Designing a minibinder against phytanoyl-CoA dioxygenase from Aspergillus oryzae

The starting design is a 71-residue minibinder with four strands and a C-terminal helix. Its first strand pairs backbone to backbone with a strand of the target, phytanoyl-CoA dioxygenase, and its helix rests against a largely nonpolar surface nearby.

Target sequence: MCYLYIGVVTSPKRKRLTESSKPWPHQDQDPESPGFRCLQGLVNLNPGGPDDGGLIVCKGGHKFSEQFHREMADEPRIPAWTKEWFGFTENGMKWLKDHGLEWEKVCVEPGDLIVWDSRTPHYNVPPTGKNDRLAVYTCYMPVADASQEDLIKKKEAFEKRLGTTHWPNAQHVAPTNIAMRDGAPCPKAREVPVEEPVLGERAFRLTGIPYIKQEA

Starting design: DETFIVAAEVVVENKDDNVLFVDLKVEEKDGRITITATVYYDVGDDIEEKTTTVSVPSGDDNPILPILLLI

Here is the predicted structure of the unmutated complex.
């Protein structure tokens, strides 16, 4: 039996900045960094049908990213939460439509894996029914593109069992994993796993730790 | 031949916005990976929980296994 708890914990404070019934189309790659960066994804755990919350993507849109940002360079830029976030304006959405791109809700069953290029325009719709959206968000990045500083930060978060965002280059690390209720630690919350995980070589390589240069 | 690094983050969203936290358990047995998620909810005077279990095949052809072992 293997029990693994890395980097992780959803927070009830993941309330969106707004109560989001509104589309929020974006891509998660800096327009000034053209070409492939990473694959984003999710492992889906609950049913995600057409009326459930989930992911809506602009199918094939990643192929148009360089053309879009070249032709729409003068469009006013929505302020980004991070450097690698780009929000689409109404004119940007029209551009995508005029180039024949269509939006699709990605319907999923428990256990499905969804993967997309970080240049893909997308957004989430909130759940409106009884099915919670329960997913493990992932992001895969070539190790050659990660700096030694980023790999060291990732190792530290891993060793400390701290929750992070799903960005492999350590965009945000939670200060603690303890869930709170009524101003106190929730009695059922844990800071550590019930059983320490044992990683095989393949899984351990994905942490990036083997690629940190050692001082001789 | 290309080598990747990965990070993962558990996300739960519901209509009532009352999720406290989620516990995950990942087991590999008999060529299958079983993921058990327990979601804890604040319902005012108490904490309720709901458990979801998903089982997927493990193997070299299934990319899910390496991801789930990092969670």
């Amino acid at each position: 039996m293997c029990y693994l708890y890395i980097g992780v914990v959803t927070s009830p404070k993941r309330k969106r900045l707004t109560e989001s019934s509104k589309p929020w189309p974006h891509q998660d790659q800096d327009p000034e960094s053209p070409g492939f960066r990473c694959l984003q994804g999710l492992v889906n755990l609950n049913p995600g049908g057409p009326d459930d919350g989930g992911l809506i993507v602009c199918k094939g849109g990643h192929k148009f990213s360089e053309q879009f940002h070249r032709e729409m360079a003068d469009e006013p830029r929505i302020p980004a939460w991070t450097k690698e976030w780009f929000g689409f304006t109404e004119n940007g959405m029209k551009w995508l439509k005029d180039h024949g791109l269509e939006w699709e809700k990605v319907c999923v069953e428990p256990g499905d894996l969804i993967v997309w290029d970080s240049r893909t325009p997308h957004y989430n719709v909130p759940p409106t029914g009884k099915n919670d959206r329960l997913a493990v968000y992932t992001c895969y990045m070539p190790v050659a593109d990660a700096s030694q500083e980023d790999l060291i930060k990732k190792k530290e978060a891993f060793e400390k069992r701290l929750g992070t965002t799903h960005w492999p280059n350590a965009q945000h690390v939670a200060p603690t994993n303890i869930a709170m209720r009524d101003g106190a630690p929730c009695p059922k919350a844990r800071e550590v796993p019930v059983e320490e995980p044992v990683l095989g070589e393949r899984a351990f390589r994905l942490t990036g730790i083997p690629y940190i240069k050692q001082e001789a | 031949d290309e080598t990747f690094i990965v990070a993962a983050e558990v996300v739960v969203e519901n209509k009532d916005d009352n999720v406290l936290f989620v516990d995950l358990k990942v087991e590999e047995k008999d060529g299958r990976i079983t993921i058990t998620a327990t979601v804890y909810y604040d319902v005012g005077d108490d904490i309720e929980e709901k458990t979801t279990t998903v089982s997927v095949p493990s193997g070299d052809d299934n990319p899910i296994l390496p991801i789930l072992l990092l969670i």

The strand pairing runs along the target from Arg133 to Val143. The binder's helix lies on target Leu113, Tyr140 and Leu206, while its other strands and loops reach target Arg181 and Lys188. All structures and binding effects described here come from computation, not from experiment. Each round mutates the best design so far, called the incumbent, and is judged against it.

1. What does A7I+L68Y do to the starting design? Predicted affinity is about the same, so neither mutation is kept. On the binder's first strand, Ile7 retains alanine's backbone hydrogen bond to target Cys139 and extends its packing from Pro168 to His166 and Trp167. In the helix, Tyr68 settles against target Val108, Leu113 and Ile114, where leucine only grazed Leu4. Other helix contacts disappear, including binder Ile67 against target Thr138, so gains and losses may cancel.

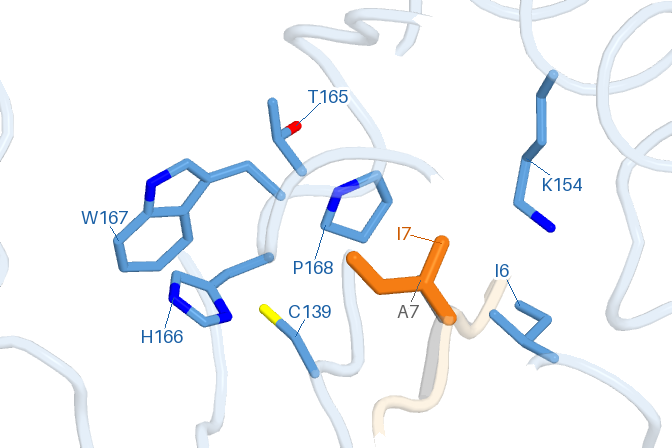
A7I, with the old side chain in gray, the new one in orange, and target residues including Cys139, His166, Trp167 and Pro168 in blue. Here and below, any dashes link polar atoms that lie close in one sampled model; the text goes by what most predictions agree on, which may be fewer bonds.

2. How does T3E fare, in the loop before the first strand? The modelled interaction gets stronger, and this design becomes the incumbent. Threonine packed against target Val143 and Tyr211. Glutamate keeps the backbone hydrogen bond to Val143 and the packing on Tyr211, and adds a hydrogen bond to that tyrosine. Its longer reach and its carboxylate, a good partner for a tyrosine hydroxyl, probably explain the gain.

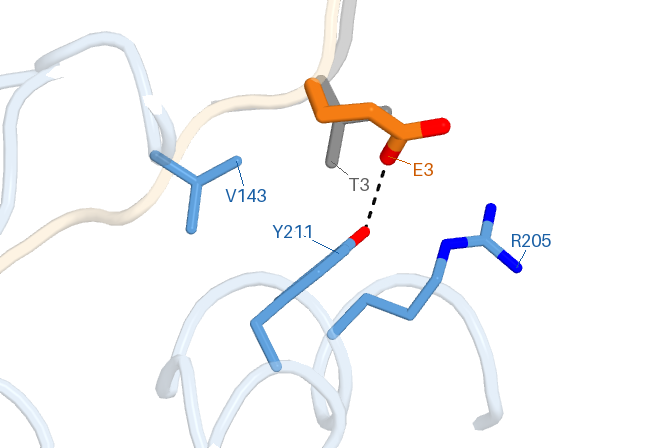
T3E beside target Val143, Arg205 and Tyr211.

3. What follows from P66D in the helix? The predicted effect is positive, and Asp66 is carried forward. Proline made only light contact around target Arg202, whereas aspartate forms a salt bridge with it. Binder Asp60 also pairs with that arginine, and binder Leu65 and Leu68 gain packing on target Leu113 and Val43. Charge pairing is a likely contributor, and removing a proline may also let the helix sit better.

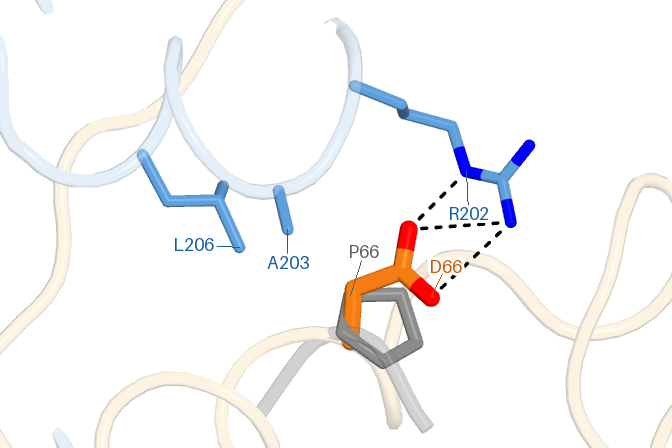
P66D with target Arg202, Ala203 and Leu206.

4. What happens with V12R on the first strand? Predicted affinity decreases sharply, and the incumbent stays. Valine packs against target Leu134, but with arginine the model cannot place the binder reliably, so there are no new contacts to interpret. A long, charged side chain plausibly suits this nonpolar spot poorly.

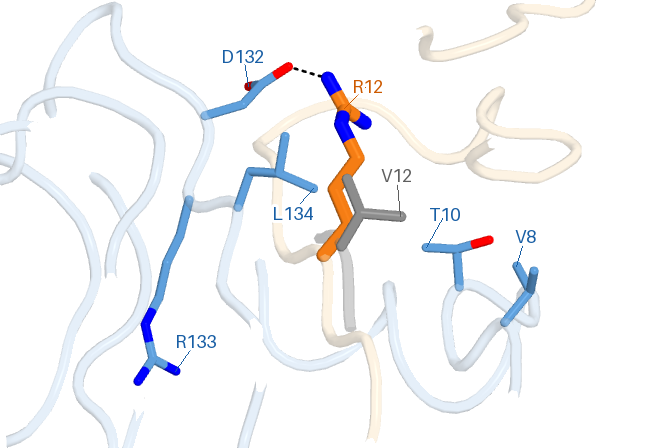
V12R near target Asp132, Arg133 and Leu134.

5. How does V11L+Y40A compare? The modelled interaction gets weaker, and the pair is dropped. Like valine, binder Leu11 bonds to the backbone of target Ala135 and packs on Tyr137. On the third strand, Ala40 gives up the tyrosine's contact with target Lys188, and binder Ala40 finds no other partner. Binder Ile64 also lets go of target Tyr140. The lost packing may matter, but the two mutations cannot be separated.

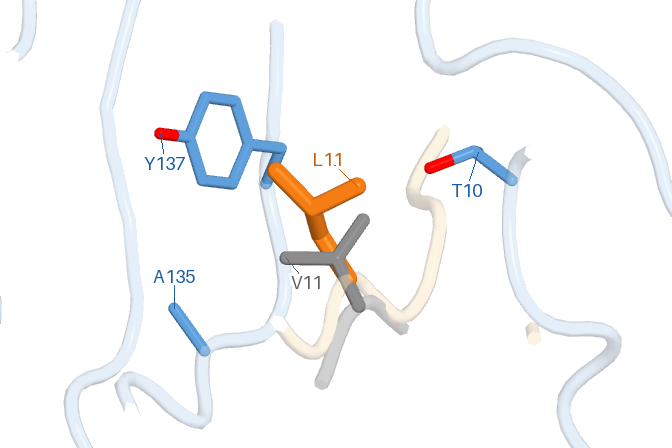
V11L alongside target Thr10, Ala135 and Tyr137.

6. What about K25R+Y40G? The predicted effect is strongly negative, so both are discarded. On the second strand, Lys25 lay against target Met1, while arginine only brushes Tyr3, Leu4 and Tyr5. Gly40 has no side chain to meet target Lys188, and binder Phe21 loses its packing on target Ala179 and Ala189. Glycine can destabilize a strand, though this round does not show which mutation is responsible.

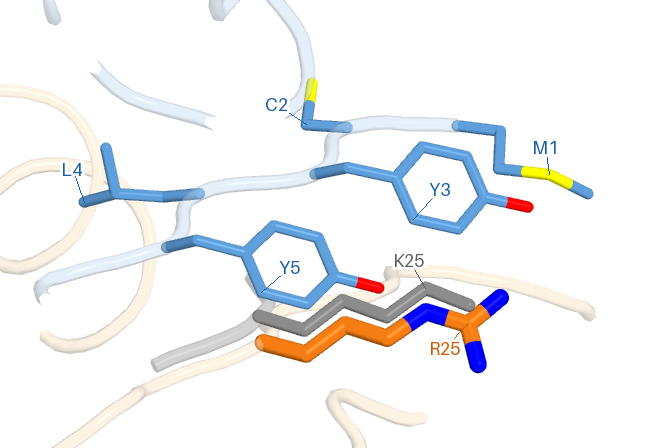
K25R next to target residues Met1 through Tyr5.

7. Where does A7G+E27I lead? Predicted affinity decreases steeply, leaving the incumbent in place. Binder Gly7 preserves the backbone bond to target Cys139 but loses alanine's packing on Pro168. On the second strand, Glu27 touched target Met1, and isoleucine finds no lasting partner. Added flexibility in the pairing strand is one possible cause, but neither mutation is tested alone.

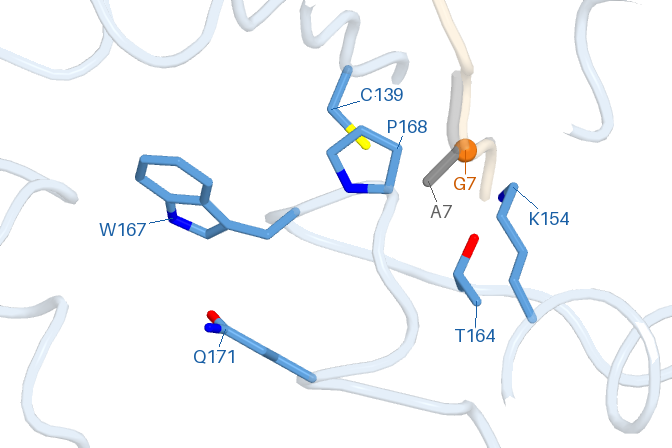
A7G with target Cys139, Thr164, Trp167 and Pro168.

8. What is the effect of G59D, in the loop before the helix? The modelled interaction is essentially unchanged, and Gly59 stays. Glycine's backbone formed a hydrogen bond with target Arg202, whereas aspartate makes only glancing contact with it. Placing an acid near an arginine does not guarantee a salt bridge.

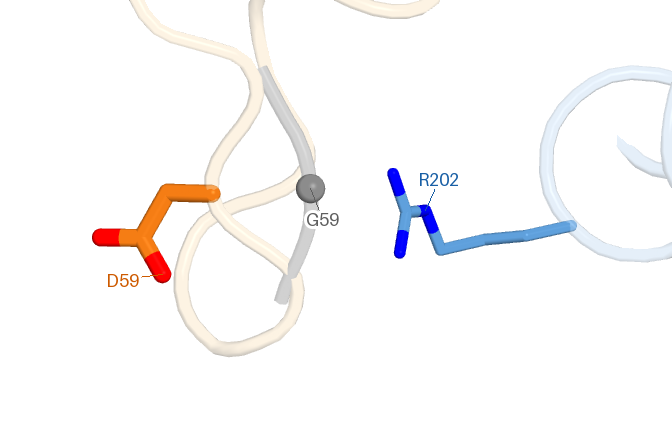
G59D near target Arg202.

9. How does V43L turn out? The predicted effect is neutral, and the mutation is not kept. Neither valine nor leucine at this binder loop position holds a contact with the target, which probably explains the indifference. Binder Phe21 slips off target Cys186 at no evident cost.

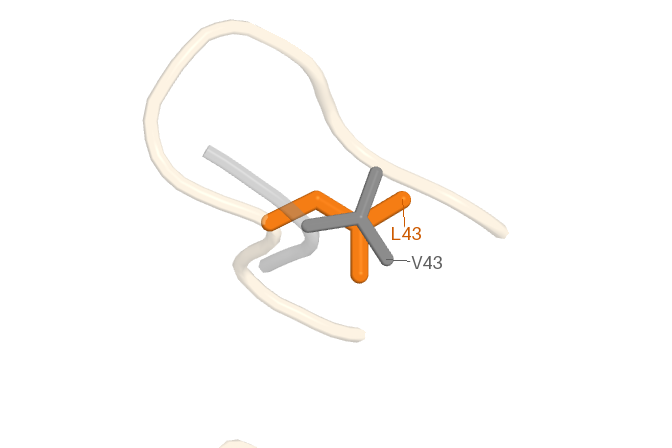
V43L, with no target residue close enough to be drawn.

10. What does K25R do by itself? The modelled interaction gets much weaker, and Lys25 remains. Arginine packs on target Cys2 and Leu4 instead of Met1, and the salt bridge from binder Glu49 to target Lys188 disappears. These changes do not readily explain so large a drop. Still, K25R alone could account for round 6, which therefore says little about Gly40.

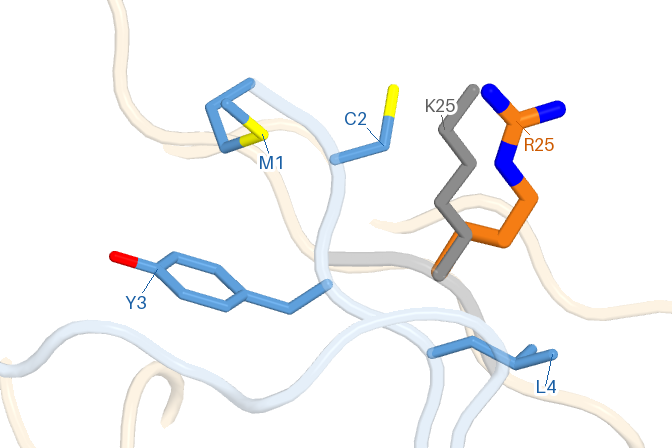
K25R with target Met1, Cys2, Tyr3 and Leu4.

11. How does the helix respond to P63I? Predicted affinity decreases, so the proline is retained. Both side chains merely skim target Arg202, and binder Glu28 even gains a salt bridge to it. The contacts leave the result unexplained, although proline often suits the start of a helix.

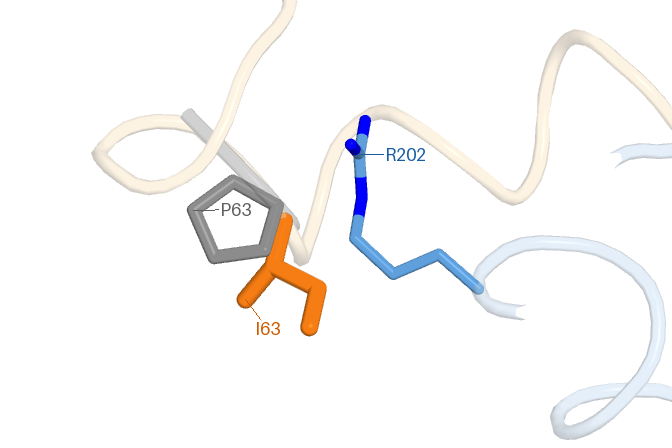
P63I near target Arg202.

12. What comes of F4W+I64A? The modelled interaction gets stronger, giving a new incumbent. On the first strand, Trp4 keeps phenylalanine's contacts with target Tyr140, Met141 and Pro142 and also reaches Phe36. In the helix, Ala64 loses isoleucine's packing on target Leu113 but retains both the packing and the backbone hydrogen bond with Tyr140. Binder Ile5 gains contact with target Leu151. The larger ring may fill its site better, though either mutation could be responsible.

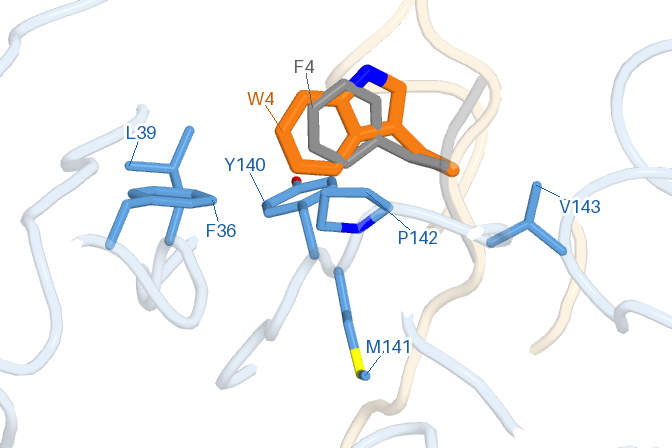
F4W among target Phe36, Leu39, Tyr140, Met141 and Pro142.

13. What results from A8M+Y40P+E49M+L68F? The predicted effect is heavily negative, and none is adopted. The binder shifts on the target. Its Met8 packs on target Val136, which alanine only grazed, but Pro40 loses contact with target Lys188, and Met49, on the fourth strand, replaces a salt bridge to that lysine with simple packing. Binder Phe68 gives up leucine's hold on target Val43 and Val136 and just brushes Leu113. Proline in a strand and the lost charge pair are both plausible causes, but neither is isolated.

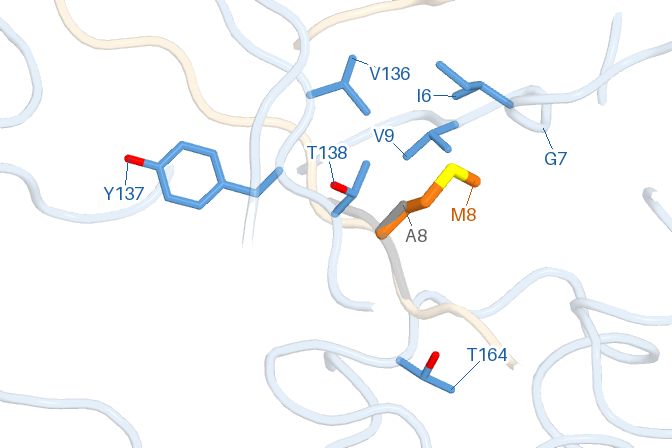
A8M with target residues including Val136, Tyr137, Thr138 and Thr164.

14. How does V6A+N14S+V26K+D60E perform? Predicted affinity increases, and all four pass into the incumbent. Binder Ala6 keeps valine's packing on target Tyr140 and Leu206, along with its backbone bonds to Lys154 and Leu206. In the loops, Ser14 touches target Asp132 more lightly than asparagine did, and Glu60, like the aspartate by this stage, only skims target Arg202. On the second strand, Lys26 comes close to target Glu195 and Pro197, where valine had no lasting contact. Binder Trp4 newly reaches target Leu39, and binder Asp23 meets target Val194. The gain may reflect a small overall resettling, and no single mutation can be credited.

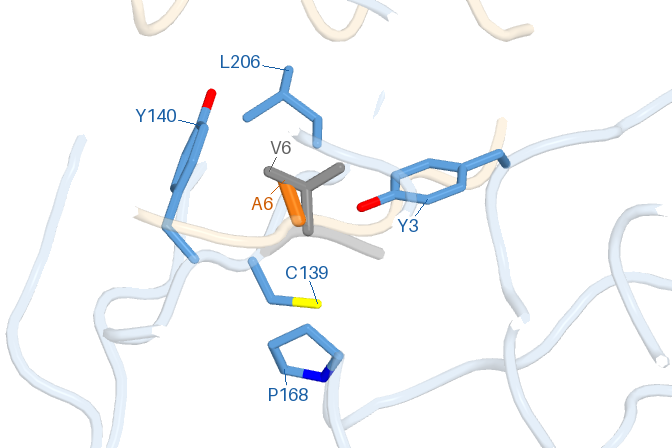
V6A beside target Cys139, Tyr140, Pro168 and Leu206.

15. What difference does D66E make? The modelled interaction gets weaker, so Asp66 stays. Glutamate still forms the salt bridge with target Arg202 but lacks aspartate's packing against Arg202 and Ala203. Taken with round 3, this suggests that the site rewards a close fit as well as a negative charge.

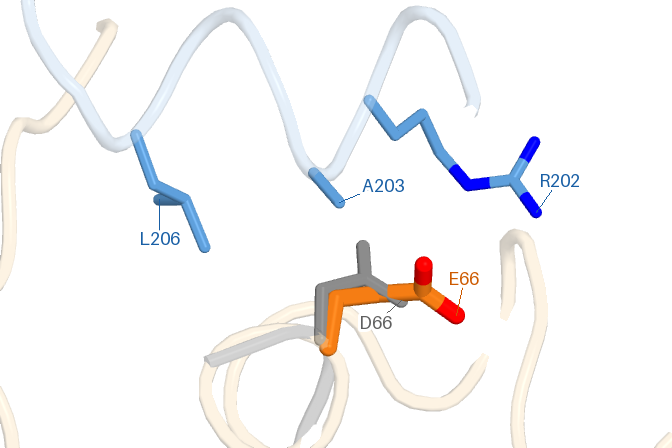
D66E with target Arg202, Ala203 and Leu206.

16. And what of Y40L? Predicted affinity holds about level, and the incumbent keeps Tyr40. Leucine packs on target Lys188 as tyrosine does, although binder Lys15 and Phe21 lose contact with target Pro127 and Ala179, respectively. An aromatic ring seems unnecessary here. Alanine, glycine and proline all lost the lysine contact, but each came with other mutations, so its importance remains uncertain.

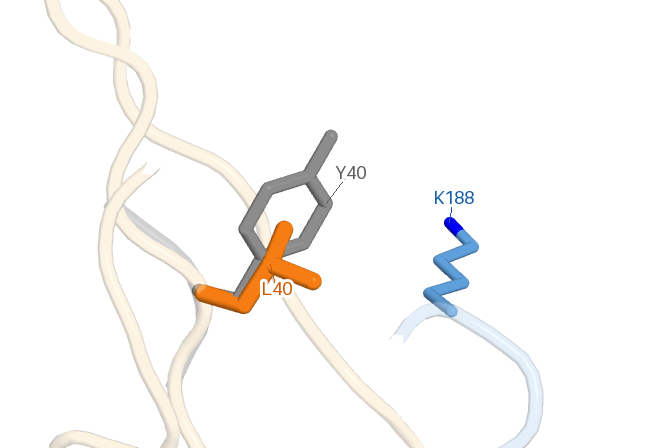
Y40L against target Lys188.

The best design overall is the incumbent from round 14, carrying T3E+F4W+V6A+N14S+V26K+D60E+I64A+P66D. Its modelled interaction is much stronger than that of the starting design, and its interface is predicted with confidence.

Final design: DEEWIAAAEVVVESKDDNVLFVDLKKEEKDGRITITATVYYDVGDDIEEKTTTVSVPSGEDNPALDILLLI

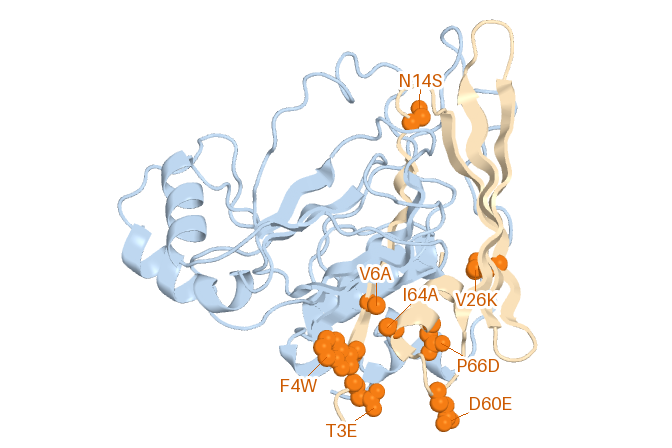
The final complex, with the target in pale blue, the binder in pale orange, and side chains that differ from the start as orange spheres.

What does this target want from a binder? The predictions favor a first strand that pairs with the target from Arg133 to Val143, with a large aromatic at binder position 4 near target Phe36 and Pro142, and valine at position 12 against target Leu134. Nonpolar helix residues at binder positions 67 to 70 cover target Val136, Tyr140 and Leu206, while alanine suffices at positions 6 and 64. The clearest individual gains come from acids: binder Glu3 bonding to target Tyr211, and binder Asp66 pairing with target Arg202. The best design also retains salt bridges from binder Asp42 and Glu49 to target Arg181 and Lys188, with tyrosine or leucine serving about equally at position 40.

The predictions disfavor arginine at binder positions 12 and 25, isoleucine in place of Pro63, and the longer glutamate at 66. Glycine or proline introduced into the strands appears only in poorer combinations, which is grounds for caution rather than proof.